Biochemist: The target is a VOC domain-containing protein: MTGRVVHFEIPAEDEERARNFYNAAFGWNIQPMPEMNYNIVMTTPSDDQGMPKEPGAINGGMFRREGELKTPIITLDVEDIDAALEKVGSLGGSTVEAKMAVGDMGFAAYFRDSEGNLMGLWQTAADSGG

The starting binder is a nanobody, numbered sequentially along its chain: QVQLVESGGGLVQAGGSLRLSCAASGFLFGVWRMEWYRQAPGKEREGVAAINTDGHGTRYADSVKGRFTISRDNAKNTVYLQMNSLKPEDTAVYYCNVARVAAYGGIAEYWGQGTQVTVSA

Predicted structure:
């Protein structure tokens, strides 16, 4: 059973200003990736793989505000992104970005819910054992 | 399905100009870093120009700086490469590439099919 919130993404008009804001206000550790126009956001002490050490804590990302990317995006963990997107469609939502491979880590997608909110999906890569 | 389609290639005389287009669909165009690459016969593929999501951050290979300009129009889901003062050395297949960071810092990436540019002496 999945559907848990596992990641978030924050839009920013000025990424440097936003990085400084969250670091000063809440102690977030934000690592910029300028060639990709993205920032990796660690909200709490994390292990070597970027996973929060504290139960219930969630890490995220930050990108430049553009077009419809005006609000935070919540990302949900699912077992099968294609199945989730079909279900989203049958329930009044729509696909924005279909399933995409993310290195060897897993897959991501984006959808709009029935209210028009932009949301993310994550599917962890399957065990390679057969 | 993510699709990238390059166009605007062709045969041109040295000193001429061409404008390449890469039309994109199937993703949120504004969050993707967009790049042009090229591959000449018998050579490795090389980066030519890159543009960040807001259109202000640009990078160019030294061999094309001052002659080529990358731009993007997020409303039209299109990235452009304006190529001026073309030289025979610019002859190559030009590819559009898009990449973004997704959850946990991983990279998602797509390539277009390429468009041929041939510059005659």

Where do they meet?

Structural biologist: The binder's CDR1 lies against target L69, V96 and E97, and CDR2 against N37 and R64. CDR3 reaches target H7, W122 and several methionines, with binder R100 bridging target E9 and E97. All structures and changes in binding here are computed, not measured.

Biochemist: Taking the best design so far as the template each time, does F27D/I107M improve binding?

Structural biologist: No, predicted binding is worse. In CDR1, aspartate loses F27's packing on target E97, plausibly through charge repulsion, and binder L28 loses its hold on V96 and E97. In CDR3, M107 keeps isoleucine's contacts with target M36 and G103. The two effects can't be separated.

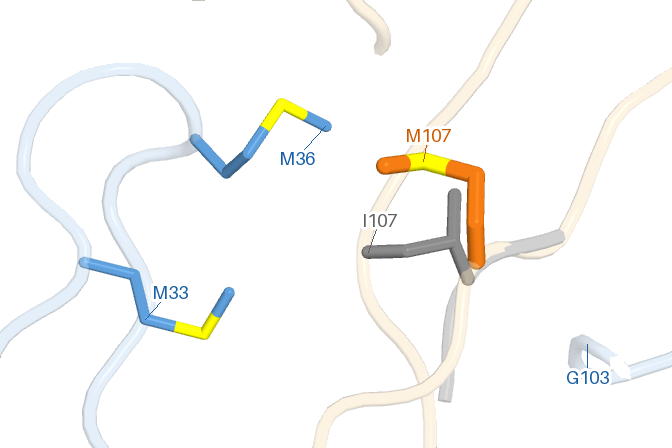
I107M beside target M33, M36 and G103, with the old side chain gray, the new one orange and target residues blue. In every panel, a dashed line is a polar contact in that particular model; a bond that most other predictions lack is treated as absent in the text.

Biochemist: Can you tell me whether G106N damages the interface?

Structural biologist: Yes, predicted binding suffers. This CDR3 glycine only grazes target V102 and M105. Asparagine packs against both, but binder A108 loses target M100, so the loop may adjust to make room.

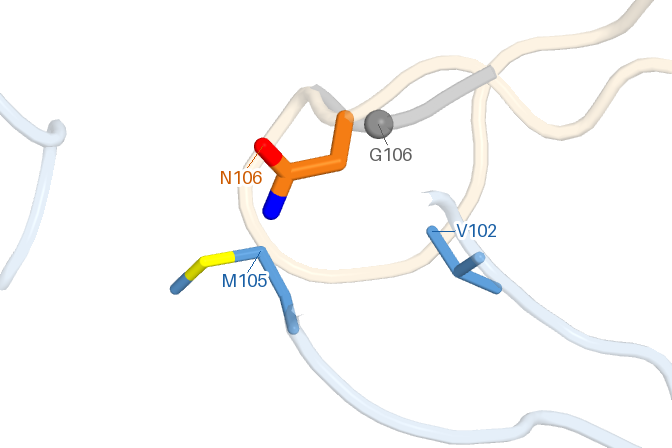
G106N with target V102 and M105.

Biochemist: Say what G105E does to the interaction.

Structural biologist: It is predicted to loosen it greatly, leaving no reliable placement for the binder. Glycine sits just off target I40, where a long, charged side chain probably doesn't fit.

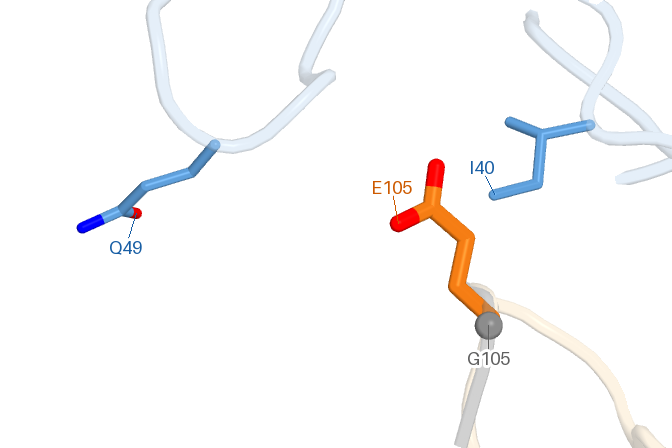
G105E with target I40 and Q49.

Biochemist: Does T53S/I107Y improve binding?

Structural biologist: No, predicted binding is far worse. In the template, T53 in CDR2 rests on target N37, and I107 on M36. The variant's docking is too uncertain to say whether the lost methyl or the bulky ring is responsible.

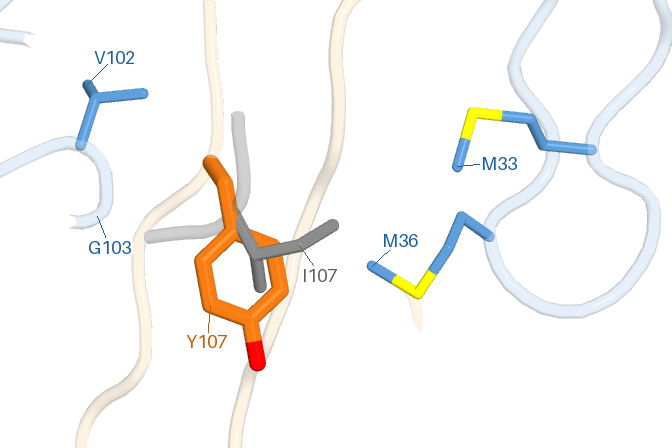
I107Y, laid onto the template's pose, with target M33, M36, V102 and G103.

Biochemist: Does F27Y harm the interface?

Structural biologist: No, binding is expected to hold, and the template stays. The ring moves from target E97 to V96. Binder L28 loses both residues, while binder F29 picks up target L69, V96 and Y110, which may compensate.

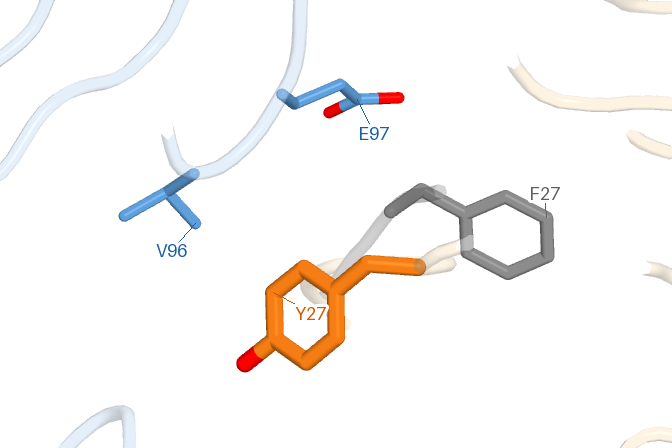
F27Y with target V96 and E97.

Biochemist: What does F27L do to the interaction?

Structural biologist: It tightens the predicted interaction and becomes the template. Leucine packs on target E97 just as phenylalanine does, so the contacts don't explain the gain. A smaller nonpolar side chain may simply fit more easily.

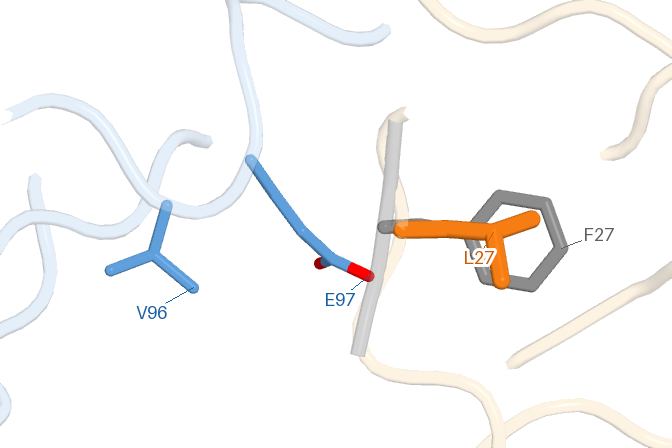
F27L with target V96 and E97.

Biochemist: Does R100L/Y110F improve binding?

Structural biologist: No, the prediction is far worse, with no trustworthy pose. Binder R100 forms salt bridges with target E9 and E97 and a hydrogen bond to target Y110, none of which leucine can make. I suspect that matters more than the hydroxyl removed from the binder's own Y110, which packs on target M100.

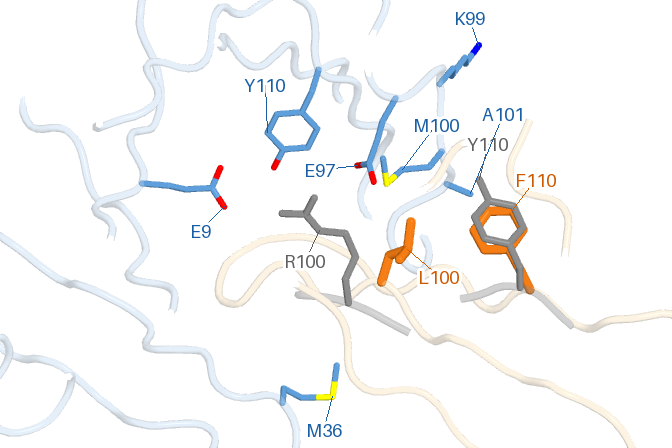
R100L/Y110F, laid onto the template's pose, with target E9, E97, M100 and Y110.

Biochemist: Can you tell me whether T53D/D54L damages the interface?

Structural biologist: Yes, modelled binding suffers. D53 still hydrogen-bonds to target N37 but lacks threonine's backbone bonds to N37 and R64. L54 packs on target R64 and E66, yet removes a negative charge beside that arginine. Either could contribute.

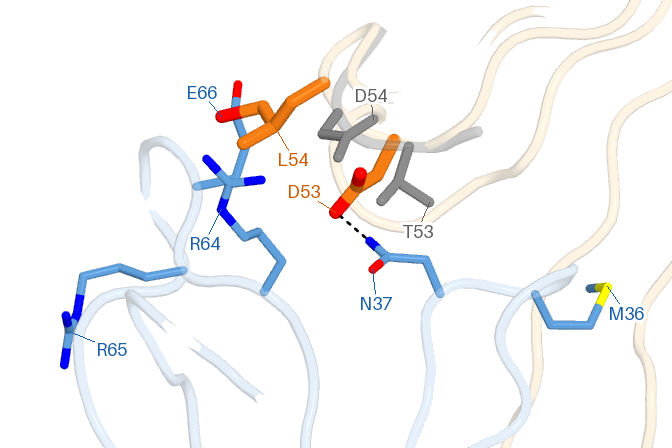
T53D/D54L with target N37, R64 and E66.

Biochemist: Say what G106V does to the interaction.

Structural biologist: It loosens it in the prediction. Like asparagine, valine packs on target V102 and M105 at a cost elsewhere: binder R100 loses its bonds to target E9 and Y110, and binder Y104 leaves H7. Since polar and nonpolar replacements both do worse, the loop probably needs glycine's size or flexibility.

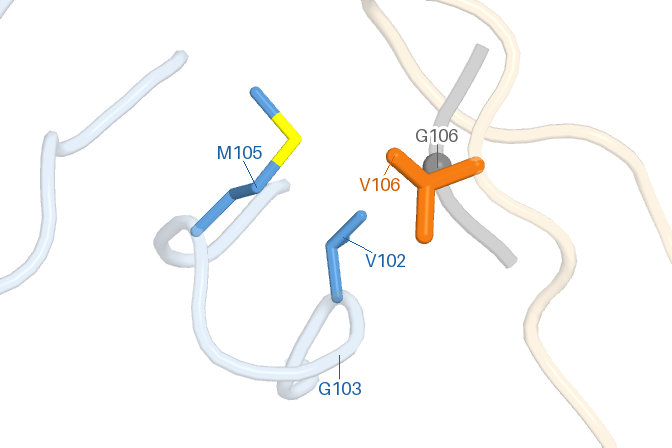
G106V with target V102, G103 and M105.

Biochemist: Does G30Q/A103P improve binding?

Structural biologist: Yes, predicted binding improves, and both changes join the template. In CDR1, glutamine packs on target L69, which glycine only brushes. In CDR3, proline keeps alanine's contacts with target H7 and W122, adds A108 and may stiffen the loop. Neither can take sole credit.

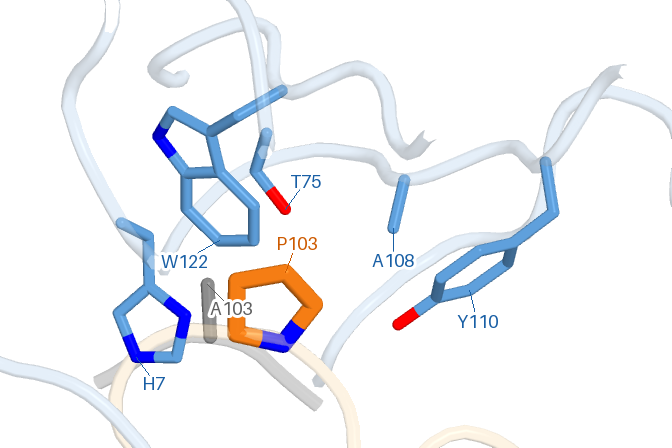
A103P with target H7, T75, A108 and W122.

Biochemist: Does G26R/Y104D damage the interface?

Structural biologist: Yes, predicted binding suffers badly, and no dependable pose emerges. Binder Y104 packs among target H7, M51, M105 and W122, a largely nonpolar pocket that should suit aspartate poorly. Arginine also adds bulk to CDR1 near target V96 and E97, so the blame may be shared.

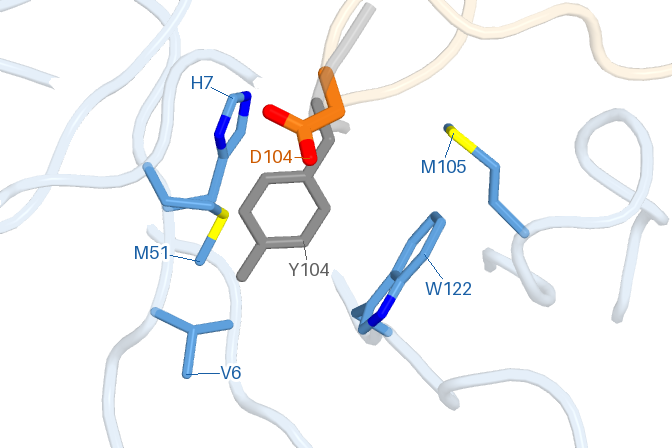
Y104D with target V6, H7, M51, M105 and W122.

Biochemist: What does Y104F/Y110F do to the interaction?

Structural biologist: It is predicted to tighten it, and both changes carry forward. F104 gives up the hydrogen bond to target V6's backbone and the contact with M105, but packs on V6 and keeps H7, M51 and W122. Binder F110 stays on target M100, and P103 gains target T75. Apparently the rings matter more than their hydroxyls. This also points to R100L as the problem in the earlier pairing with Y110F.

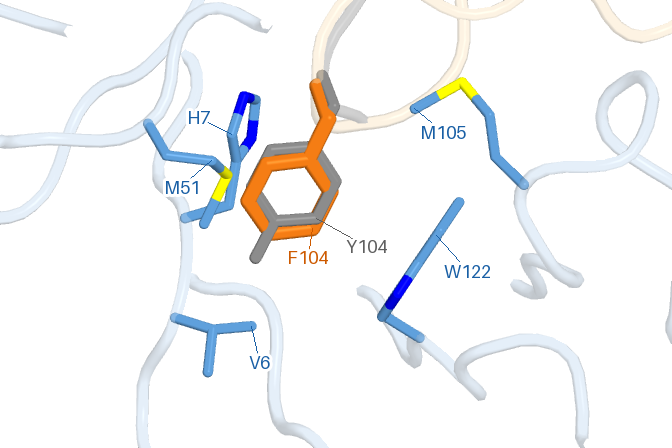
Y104F with target V6, H7, M51, M105 and W122.

Biochemist: Does L28N/T53S improve binding?

Structural biologist: No, modelled binding is much worse. N28 keeps its contacts with target E97 but loses leucine's hydrophobic packing on V96 and L118. S53 trades target N37 for E66, while binder D54 leaves R64 and approaches E66, a like charge. With two loops disturbed, either change could be responsible.

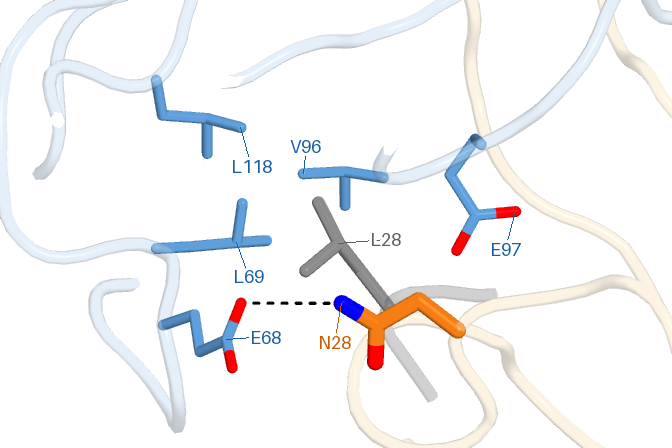
L28N with target L69, V96, E97 and L118.

Biochemist: Can you tell me whether G26K/G105A damages the interface?

Structural biologist: Yes, predicted binding falls sharply. Lysine hardly reaches target E97, alanine now packs on target I40, and binder Q30 loses L69. Those small shifts don't explain so large a drop. Given G105E, even a methyl may crowd position 105, though lysine isn't cleared.

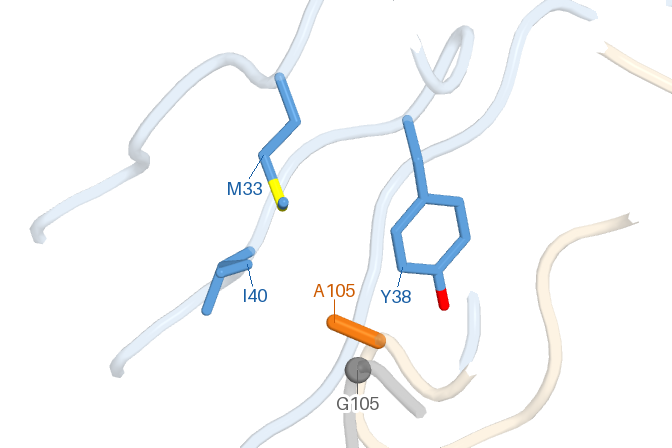
G105A with target M33, Y38 and I40.

Biochemist: Say what L27D/R100K does to the interaction.

Structural biologist: It greatly loosens the predicted interaction, and the pose shifts. K100 keeps the salt bridge to target E97 but loses E9, M100 and Y110, suggesting that charge alone can't replace arginine's broad guanidinium group. Aspartate at 27 again gives up packing on E97, and binder L28 loses its grip there, so both changes are suspect.

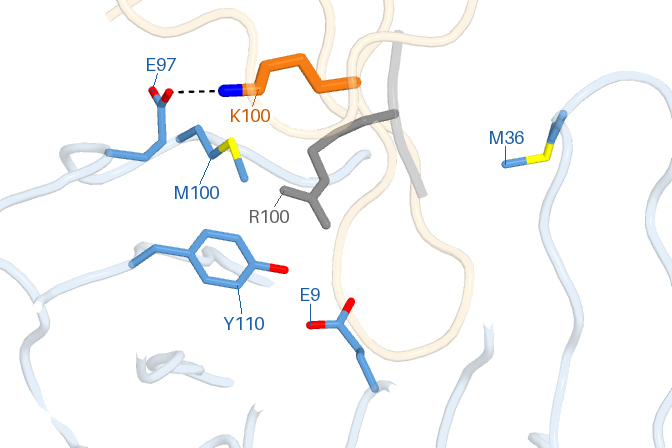
R100K with target E9, E97, M100 and Y110.

Biochemist: Does T53Y/P103Y improve binding?

Structural biologist: No, predicted binding is far worse despite new contacts. Y53 swaps its hydrogen bond from target N37 to R64, which binder D54 then loses. Y103 keeps proline's partners, adds target E9, A108 and Y110, and bonds to the backbone of A109. The contacts don't explain the drop, though the large rings may strain the fit.

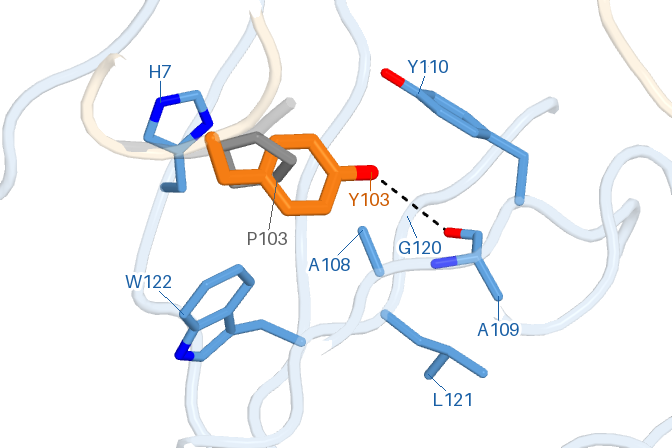
P103Y with target H7, A108, A109, Y110 and W122.

Biochemist: Which design is best overall?

Structural biologist: The one carrying F27L/G30Q/A103P/Y104F/Y110F, with a confidently modelled interface and far better predicted binding than the start: QVQLVESGGGLVQAGGSLRLSCAASGLLFQVWRMEWYRQAPGKEREGVAAINTDGHGTRYADSVKGRFTISRDNAKNTVYLQMNSLKPEDTAVYYCNVARVAPFGGIAEFWGQGTQVTVSA

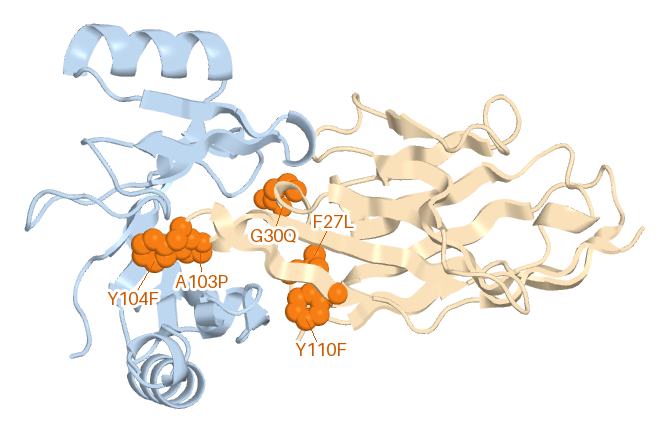
The final complex, with the target pale blue, the binder pale orange and side chains that differ from the start as orange spheres.

Biochemist: So what does this target want from a binder?

Structural biologist: In CDR3, the predictions favor arginine at 100 to bridge target E9 and E97, proline at 103 and phenylalanine at 104 against H7 and W122, and phenylalanine at 110 on target M100. In CDR1, they favor leucines at 27 and 28 around target V96, E97 and L118, with glutamine at 30 on L69. In CDR2, they favor keeping T53 and D54 beside target N37 and R64. Much of this rests on paired changes. Binder W32 on target E97, R33 and R59 on E35, and V101 among M33, M36 and Y38 also carry the interface, but are untested.

The predictions argue against any side chain at binder 105 or 106 and, less cleanly, against aspartate at 27 or 104, long basic residues at 26 and tyrosine at 53, 103 or 107. They favor modest changes that preserve the existing fit over extra contacts made with added bulk.